Side-chain replacements in a minibinder against a Chloroflexota transcriptional regulator

The target was a helix-turn-helix transcriptional regulator from a Chloroflexota bacterium, possibly a single domain of the full protein. The site was a mostly helical surface, with some loop residues, that mixed hydrophobic side chains with polar and charged ones.

Target sequence: MGSACYEASSCKPRSGGTPVGPGSRPAAPSEALTSSALSPSAGVAVGSLTPREIEVLVLVARGLTTPEIAAELVISRRTVHAHLRSIYPKLGVTSRVGATRYAVLHGLV

Starting binder, a 67-residue minibinder: NSAEIMKLYLHFSENIREMRAKLIRFLRMIRRRGGNMSKDERDYLREMIQNLRDSIREHRRLARLLQ

Folding the sequences together gives this model.
């Protein structure tokens, strides 16, 4: 009963069947994509994060604690802290809740 | 704008709810186990609880500012 360390390694297998259609044939893609949604503080700062830093940021924004993030990514809690020290200056934030606000406003979660 | 503020408020509220549920579960575990924990177990739970309390406090503070 009650292990002291909650293991977050119970991965739920997703056997979600995807309805298979006869292939979604896209019509010829038009290049009429309008990039009118400019977020000057978001696009540049997000682009400066490594893929690992983005993973950490998303987990922070979902409210996970440092030990939970460490378990999820199979790294040490010390490594999570090091990632956060690198992430915060890149986003111009100083706290986990600031990082969470950033992620929400920029569509990362 | 108000849509972004609402999105942020709802996200913070959901995080607070989930963090409170976790905090309650960890506190109950400590009460049931008492002193029957190793040092590593206590350190892990202490960090979990500290993170949750700090995050809940800050989420609540900022959620109030959005109102």
């Amino acid at each position: 009963m009650g292990s002291a360390c909650y293991e977050a390694s119970s991965c739920k297998p997703r056997s979600g069947g995807t309805p298979v259609g006869p292939g979604s044939r896209p019509a010829a893609p038009s290049e009429a994509l309008t990039s009118s949604a400019l977020s000057p503080s978001a696009g540049v700062a997000v682009g400066s994060l490594t893929p690992r830093e983005i993973e950490v940021l998303v987990l922070v924004a979902r409210g996970l604690t440092t030990p939970e993030i460490a378990a999820e990514l199979v790294i040490s809690r010390r490594t999570v802290h090091a990632h956060l020290r690198s992430i915060y200056p890149k986003l111009g934030v100083t706290s986990r809740v600031g990082a969470t606000r950033y992620a929400v406003l920029h569509g990362l979660v | 704008n108000s849509a972004e503020i609402m999105k942020l408020y709802l996200h913070f509220s959901e995080n607070i709810r989930e963090m409170r549920a976790k905090l309650i579960r960890f506190l109950r575990m400590i009460r049931r186990r008492g002193g029957n924990m190793s040092k590593d177990e206590r350190d892990y739970l202490r960090e979990m609880i500290q993170n949750l309390r700090d995050s809940i406090r800050e989420h609540r503070r900022l959620a109030r500012l959005l109102q």

All structures were predicted, and every binding outcome was computed from them rather than measured. In the starting model, binder helix 1 ran from target V104 past A61 to E68, while helix 2 lay against target T65, T66, P67, R77 and V97. Each round made one replacement in the parent, the best design up to that point.

Round 1 tested E47F in helix 2, which was predicted to come out behind the parent. Binder E47 had rested against target P67 and formed a salt bridge with R77, whereas the variant could not be placed reliably on the target. Phenylalanine cannot pair with arginine as a carboxylate does, which may explain the loss.

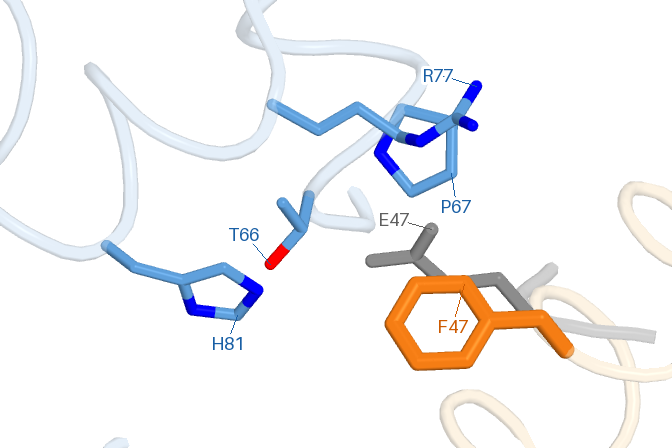
E47F on the parent's pose near target P67 and R77, with the old side chain gray, the new one orange and target residues blue. In every panel, a dashed line is a polar contact in that particular model; a bond that most other predictions lack is treated as absent in the text.

In round 2, the modelled N15A variant bound less favorably than the parent. Binder N15, in helix 1, had made a hydrogen bond to the backbone of target A61. Alanine has no side-chain donor to supply that bond, and the variant's position on the target became uncertain.

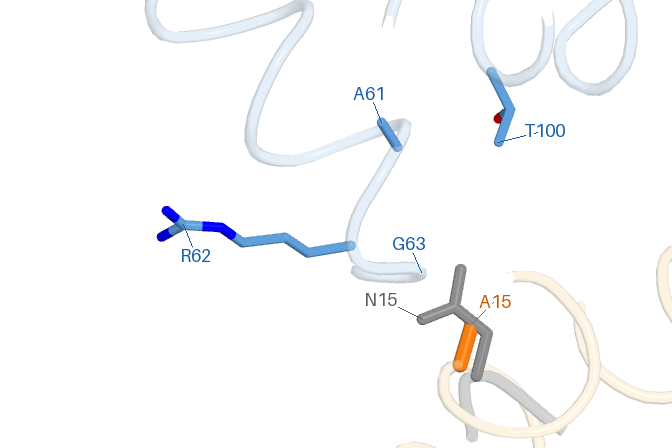
N15A with target A61, R62, G63 and T100.

For H11Q in round 3, the computed change in binding was a decrease. Binder H11, also in helix 1, had hydrogen-bonded to the backbone of target A61 while lying against V104 and V109. The variant had no dependable pose. Glutamine can donate a hydrogen bond, but its flexible chain probably substituted poorly for a flat ring against the valines.

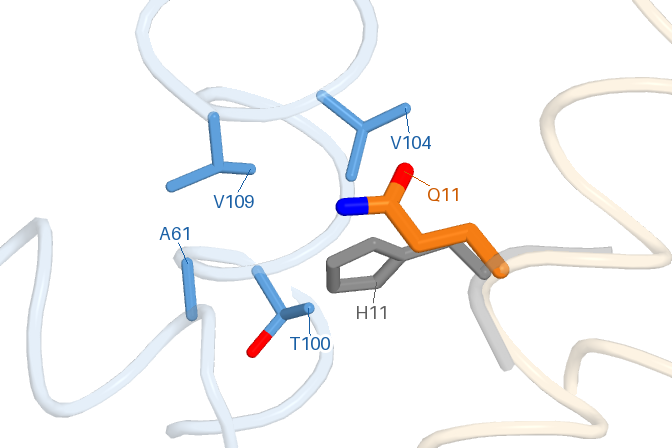
H11Q on the parent's pose, with target A61, V104 and V109.

Round 4 introduced E41K in helix 2, which was expected to fall behind the parent. Binder E41 had made no lasting contact with the target, yet the variant lacked a well-defined pose. The contacts did not explain this result.

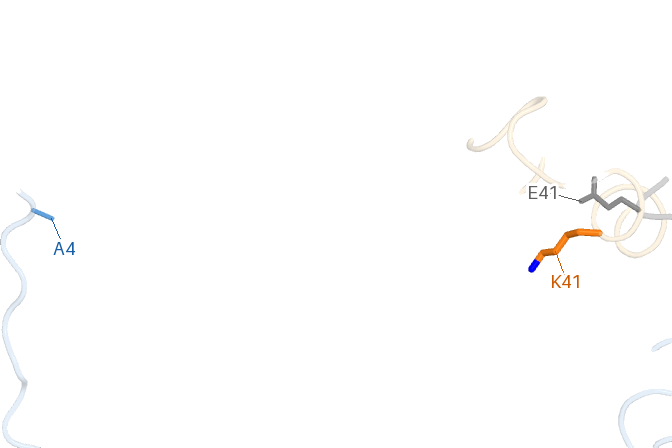
E41K with target A4.

In round 5, the S55D variant bound far more favorably than the parent in the models. Binder S55, in helix 2, had not engaged the target consistently, whereas D55 formed a salt bridge with target R96. The longer, charged side chain apparently reached a partner that serine had left unused. S55D was carried forward.

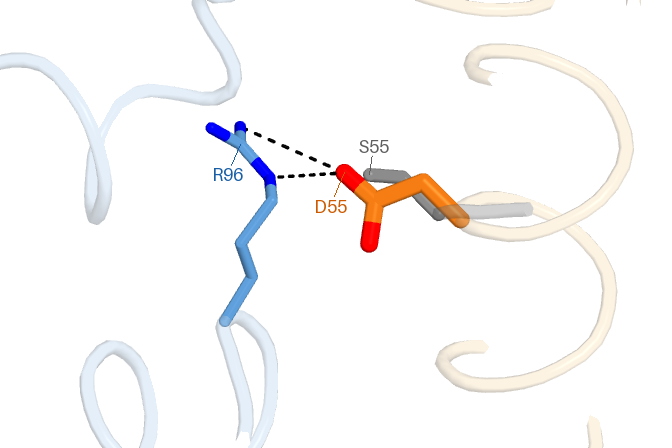
S55D with target R96.

Round 6 tested H11Y, and predicted binding decreased sharply. The contacts of binder H11 with target A61, V104 and V109 gave way to an uncertain pose. Tyrosine kept a ring, but it is larger and holds its polar group farther out. Together with H11Q, this suggested that the pocket suited both the size and the hydrogen-bond geometry of histidine.

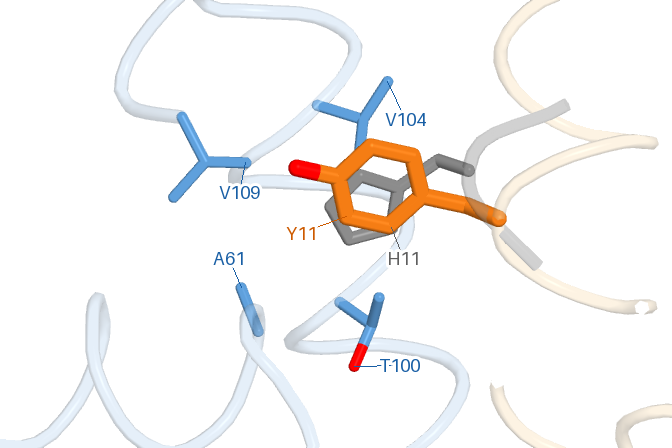
H11Y with target A61, T100, V104 and V109.

N15D, in round 7, was predicted to come out far behind the parent, and no reliable binding arrangement emerged. Aspartate resembles asparagine in shape but lacks its amide donor, and its charge would be unwelcome near a backbone carbonyl. As with alanine, the likely cost was the hydrogen bond from binder N15 to target A61.

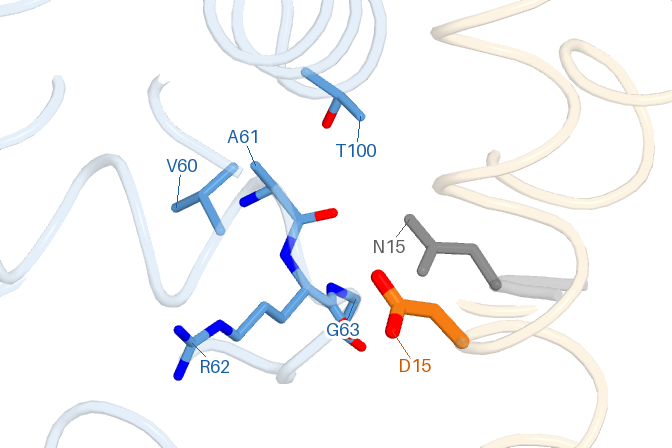
N15D on the parent's pose, with target A61, R62 and G63.

In round 8, the modelled K7N variant bound much less favorably than the parent. Binder K7, in helix 1, had lain against target V104 and hydrogen-bonded to its backbone. The variant could not be positioned with confidence. Asparagine is shorter and offers little hydrocarbon surface, so it may have been unable to cover the valine.

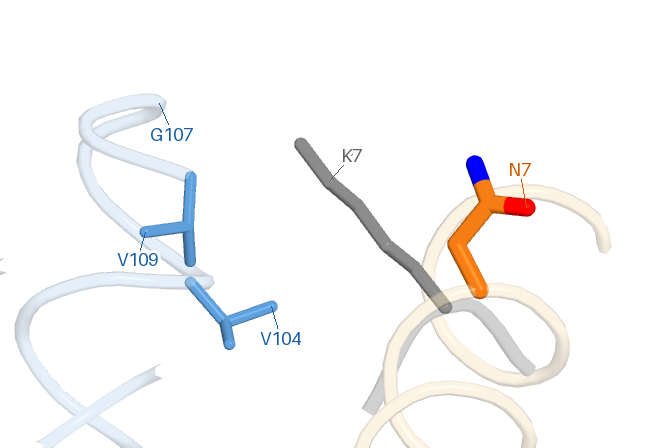
K7N on the parent's pose, with target V104, G107 and V109.

For D55N in round 9, the computed change in binding was an increase. The salt bridge from binder D55 to target R96 was replaced by packing of N55 against the same arginine. The binder shifted, and its N51 gained a hydrogen bond to R96. A negative charge at position 55 thus appeared unnecessary, and the neutral amide may have allowed a better overall fit. D55N was carried forward.

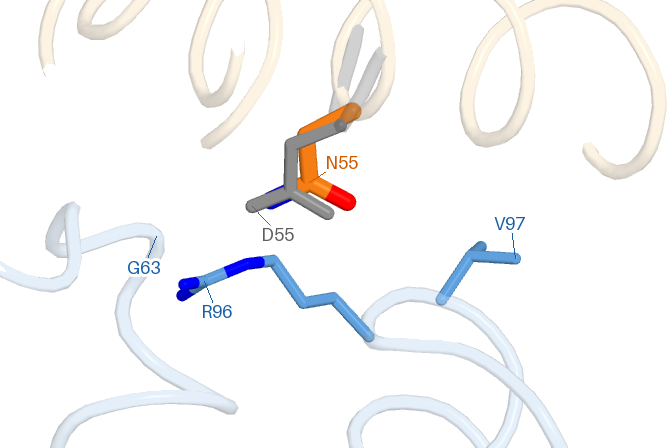
D55N with target G63, R96 and V97, the old binder overlaid on the new pose.

Round 10 tested E14K in helix 1, which was expected to come out about level with the parent. Neither glutamate nor lysine at binder position 14 held a steady contact with the target, consistent with a position indifferent to charge. The parent was retained.

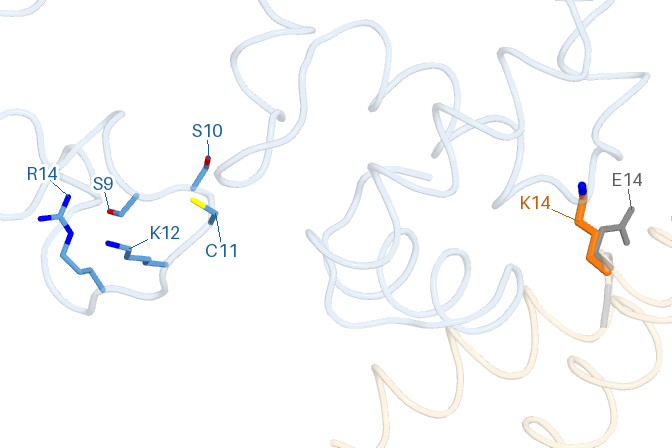
E14K with target S9, S10, C11, K12 and R14.

In round 11, the H59N variant bound far less favorably than the parent in the models. Binder H59, in helix 2, had rested on target V97, and the variant had no trustworthy pose. A small polar amide may have been ill suited to this hydrophobic neighborhood.

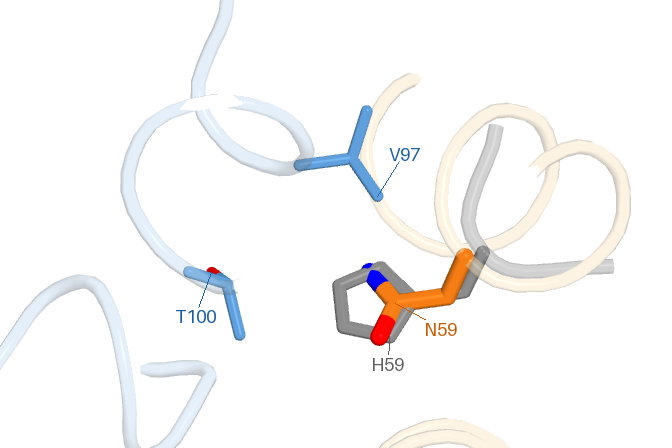
H59N on the parent's pose, with target V97 and T100.

Round 12 introduced L8A in helix 1, and computed binding showed a large decrease. Binder L8 had by then been nestled against target R101, V104 and L105. Alanine's methyl group probably left much of that surface uncovered, and the variant's placement was unresolved.

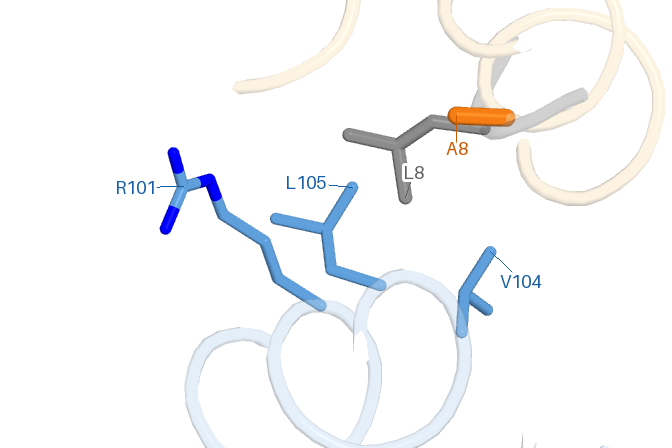
L8A on the parent's pose, with target R101, V104 and L105.

K7S, in round 13, was predicted to fall well behind the parent. In this parent, binder K7 still lay against target V104 but no longer made the backbone hydrogen bond. Serine, like asparagine, gave no reliable pose, which pointed to side-chain length and packing as the more likely requirement.

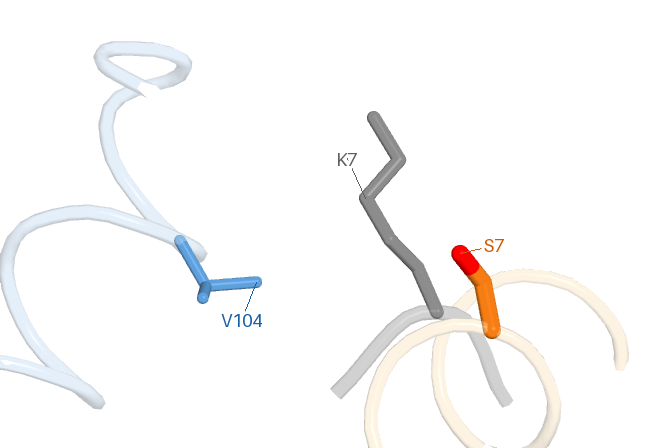
K7S on the parent's pose, with target V104.

In round 14, the modelled L52I variant bound much less favorably than the parent. Both leucine and isoleucine at this helix 2 position touched target T65. Elsewhere, binder N15 gained contact with target R62, but binder Y44 lost its packing on target R77, and binder E47 lost its packing on target T66 and its hydrogen bond to H81. Branching closer to the backbone may have disturbed how the helix sat.

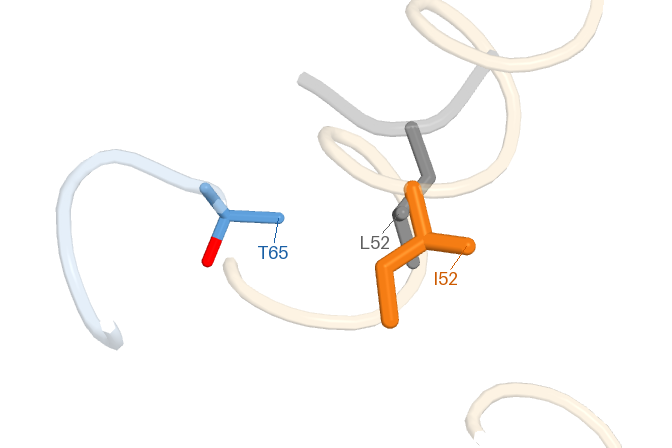
L52I with target T65.

For H59V in round 15, the predicted change in binding was an increase. Unlike histidine, which had touched target V97, binder V59 made no steady target contact, and the pose moved. Binder Y44 left target R77 to pack on T65 and hydrogen-bond to E68. Binder N15 gained contact with target R62, while binder E47 lost its packing on target P67 and its salt bridge with R77. The benefit therefore seemed indirect: a compact nonpolar residue may have let the binder settle in a way that polar asparagine did not. H59V was carried forward.

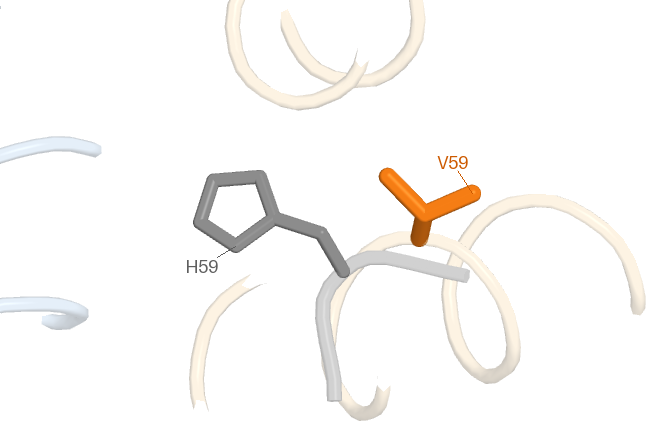
H59V, with the old binder overlaid on the new pose and no target residue close enough to draw.

Round 16 tested L8Q, which was expected to come out far behind the parent. Binder Q8 still touched target V104 and L105 but lost leucine's contact with R101. Taken with L8A, this suggested that the patch needed both bulk and a nonpolar surface, and glutamine supplied only the bulk.

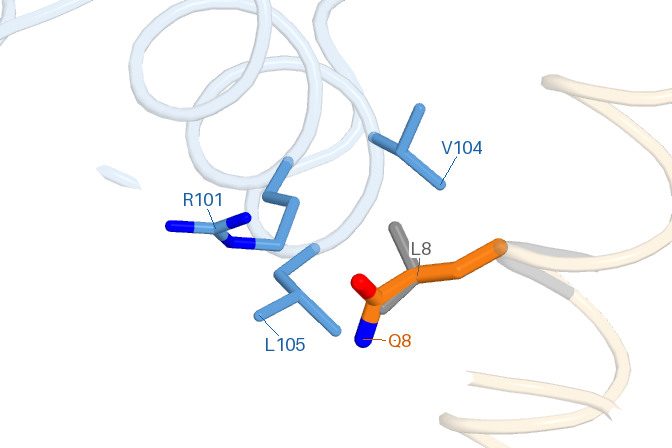
L8Q with target R101, V104 and L105, the old binder overlaid on the new pose.

In round 17, the K7E variant bound about as favorably as the parent in the models. Binder E7 lay against target V104 as lysine had, and binder F26 gained a contact with target Y6. Tolerance of the reversed charge, set against the losses with asparagine and serine in earlier parents, implied that the hydrocarbon stem mattered more than the tip. The parent kept K7.

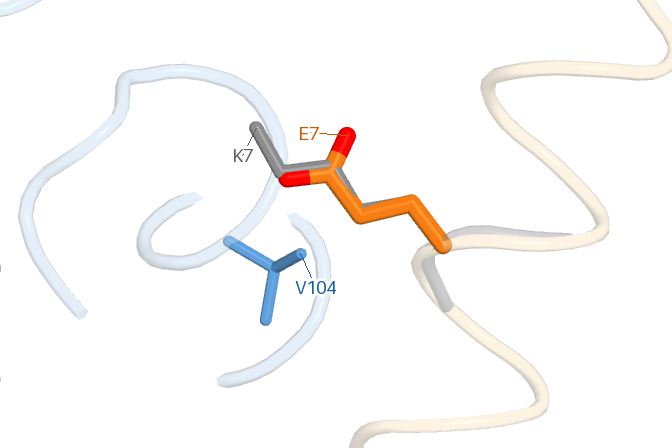
K7E with target V104, the old binder overlaid on the new pose.

For K22R in round 18, computed binding was essentially unchanged. Like lysine, binder R22 in helix 1 packed against target E68 and formed a salt bridge with it. The pose shifted and the arginine added a hydrogen bond to the backbone of target G63, without an evident net benefit. The parent kept K22.

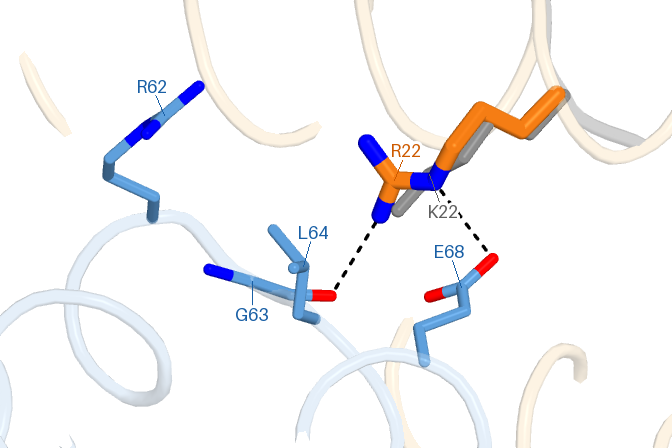
K22R with target R62, G63, L64 and E68, the old binder overlaid on the new pose.

The best design overall was the round 15 variant, S55N/H59V relative to the start. It had a confidently modelled interface and was predicted to bind far more favorably than the starting binder.

Final sequence: NSAEIMKLYLHFSENIREMRAKLIRFLRMIRRRGGNMSKDERDYLREMIQNLRDNIREVRRLARLLQ

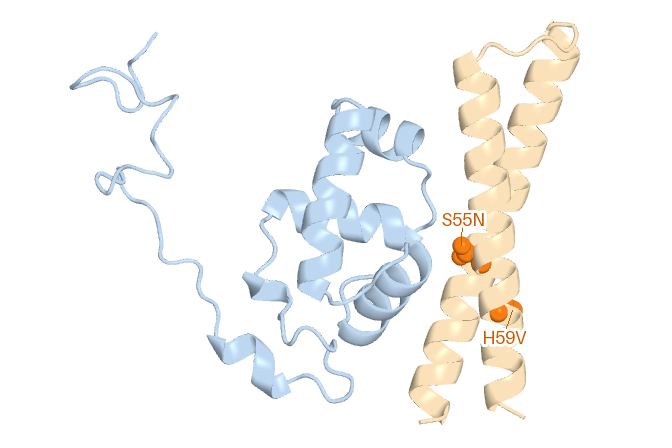
The final complex, with the target pale blue, the binder pale orange and the side chains that differ from the start as orange spheres.

On binder helix 1, the predictions favored a long side chain, lysine or glutamate, at position 7 against target V104, and a bulky hydrophobic leucine at position 8 against target R101, V104 and L105. They favored histidine at 11 and asparagine at 15, both hydrogen-bonded to the backbone of target A61. Either lysine or arginine at 22 paired with target E68. Binder F12 also covered target V97, T100 and R101, but was never varied.

On binder helix 2, the predictions favored glutamate over phenylalanine at 47, where it ultimately hydrogen-bonded to target T66 and paired with R96. They preferred leucine to isoleucine at 52, asparagine to aspartate or serine at 55, and valine to histidine or asparagine at 59, although none of these preferred residues kept a steady target contact in the final model. Binder Y44 lay across target T65, P67 and E68, and binder D40 and E58 paired with target R77 and R101, respectively, but these positions were untested. The predictions argued against short side chains at binder position 7, small or polar ones at 8, glutamine or tyrosine at 11, loss of the hydrogen-bond donor at 15, and lysine at 41.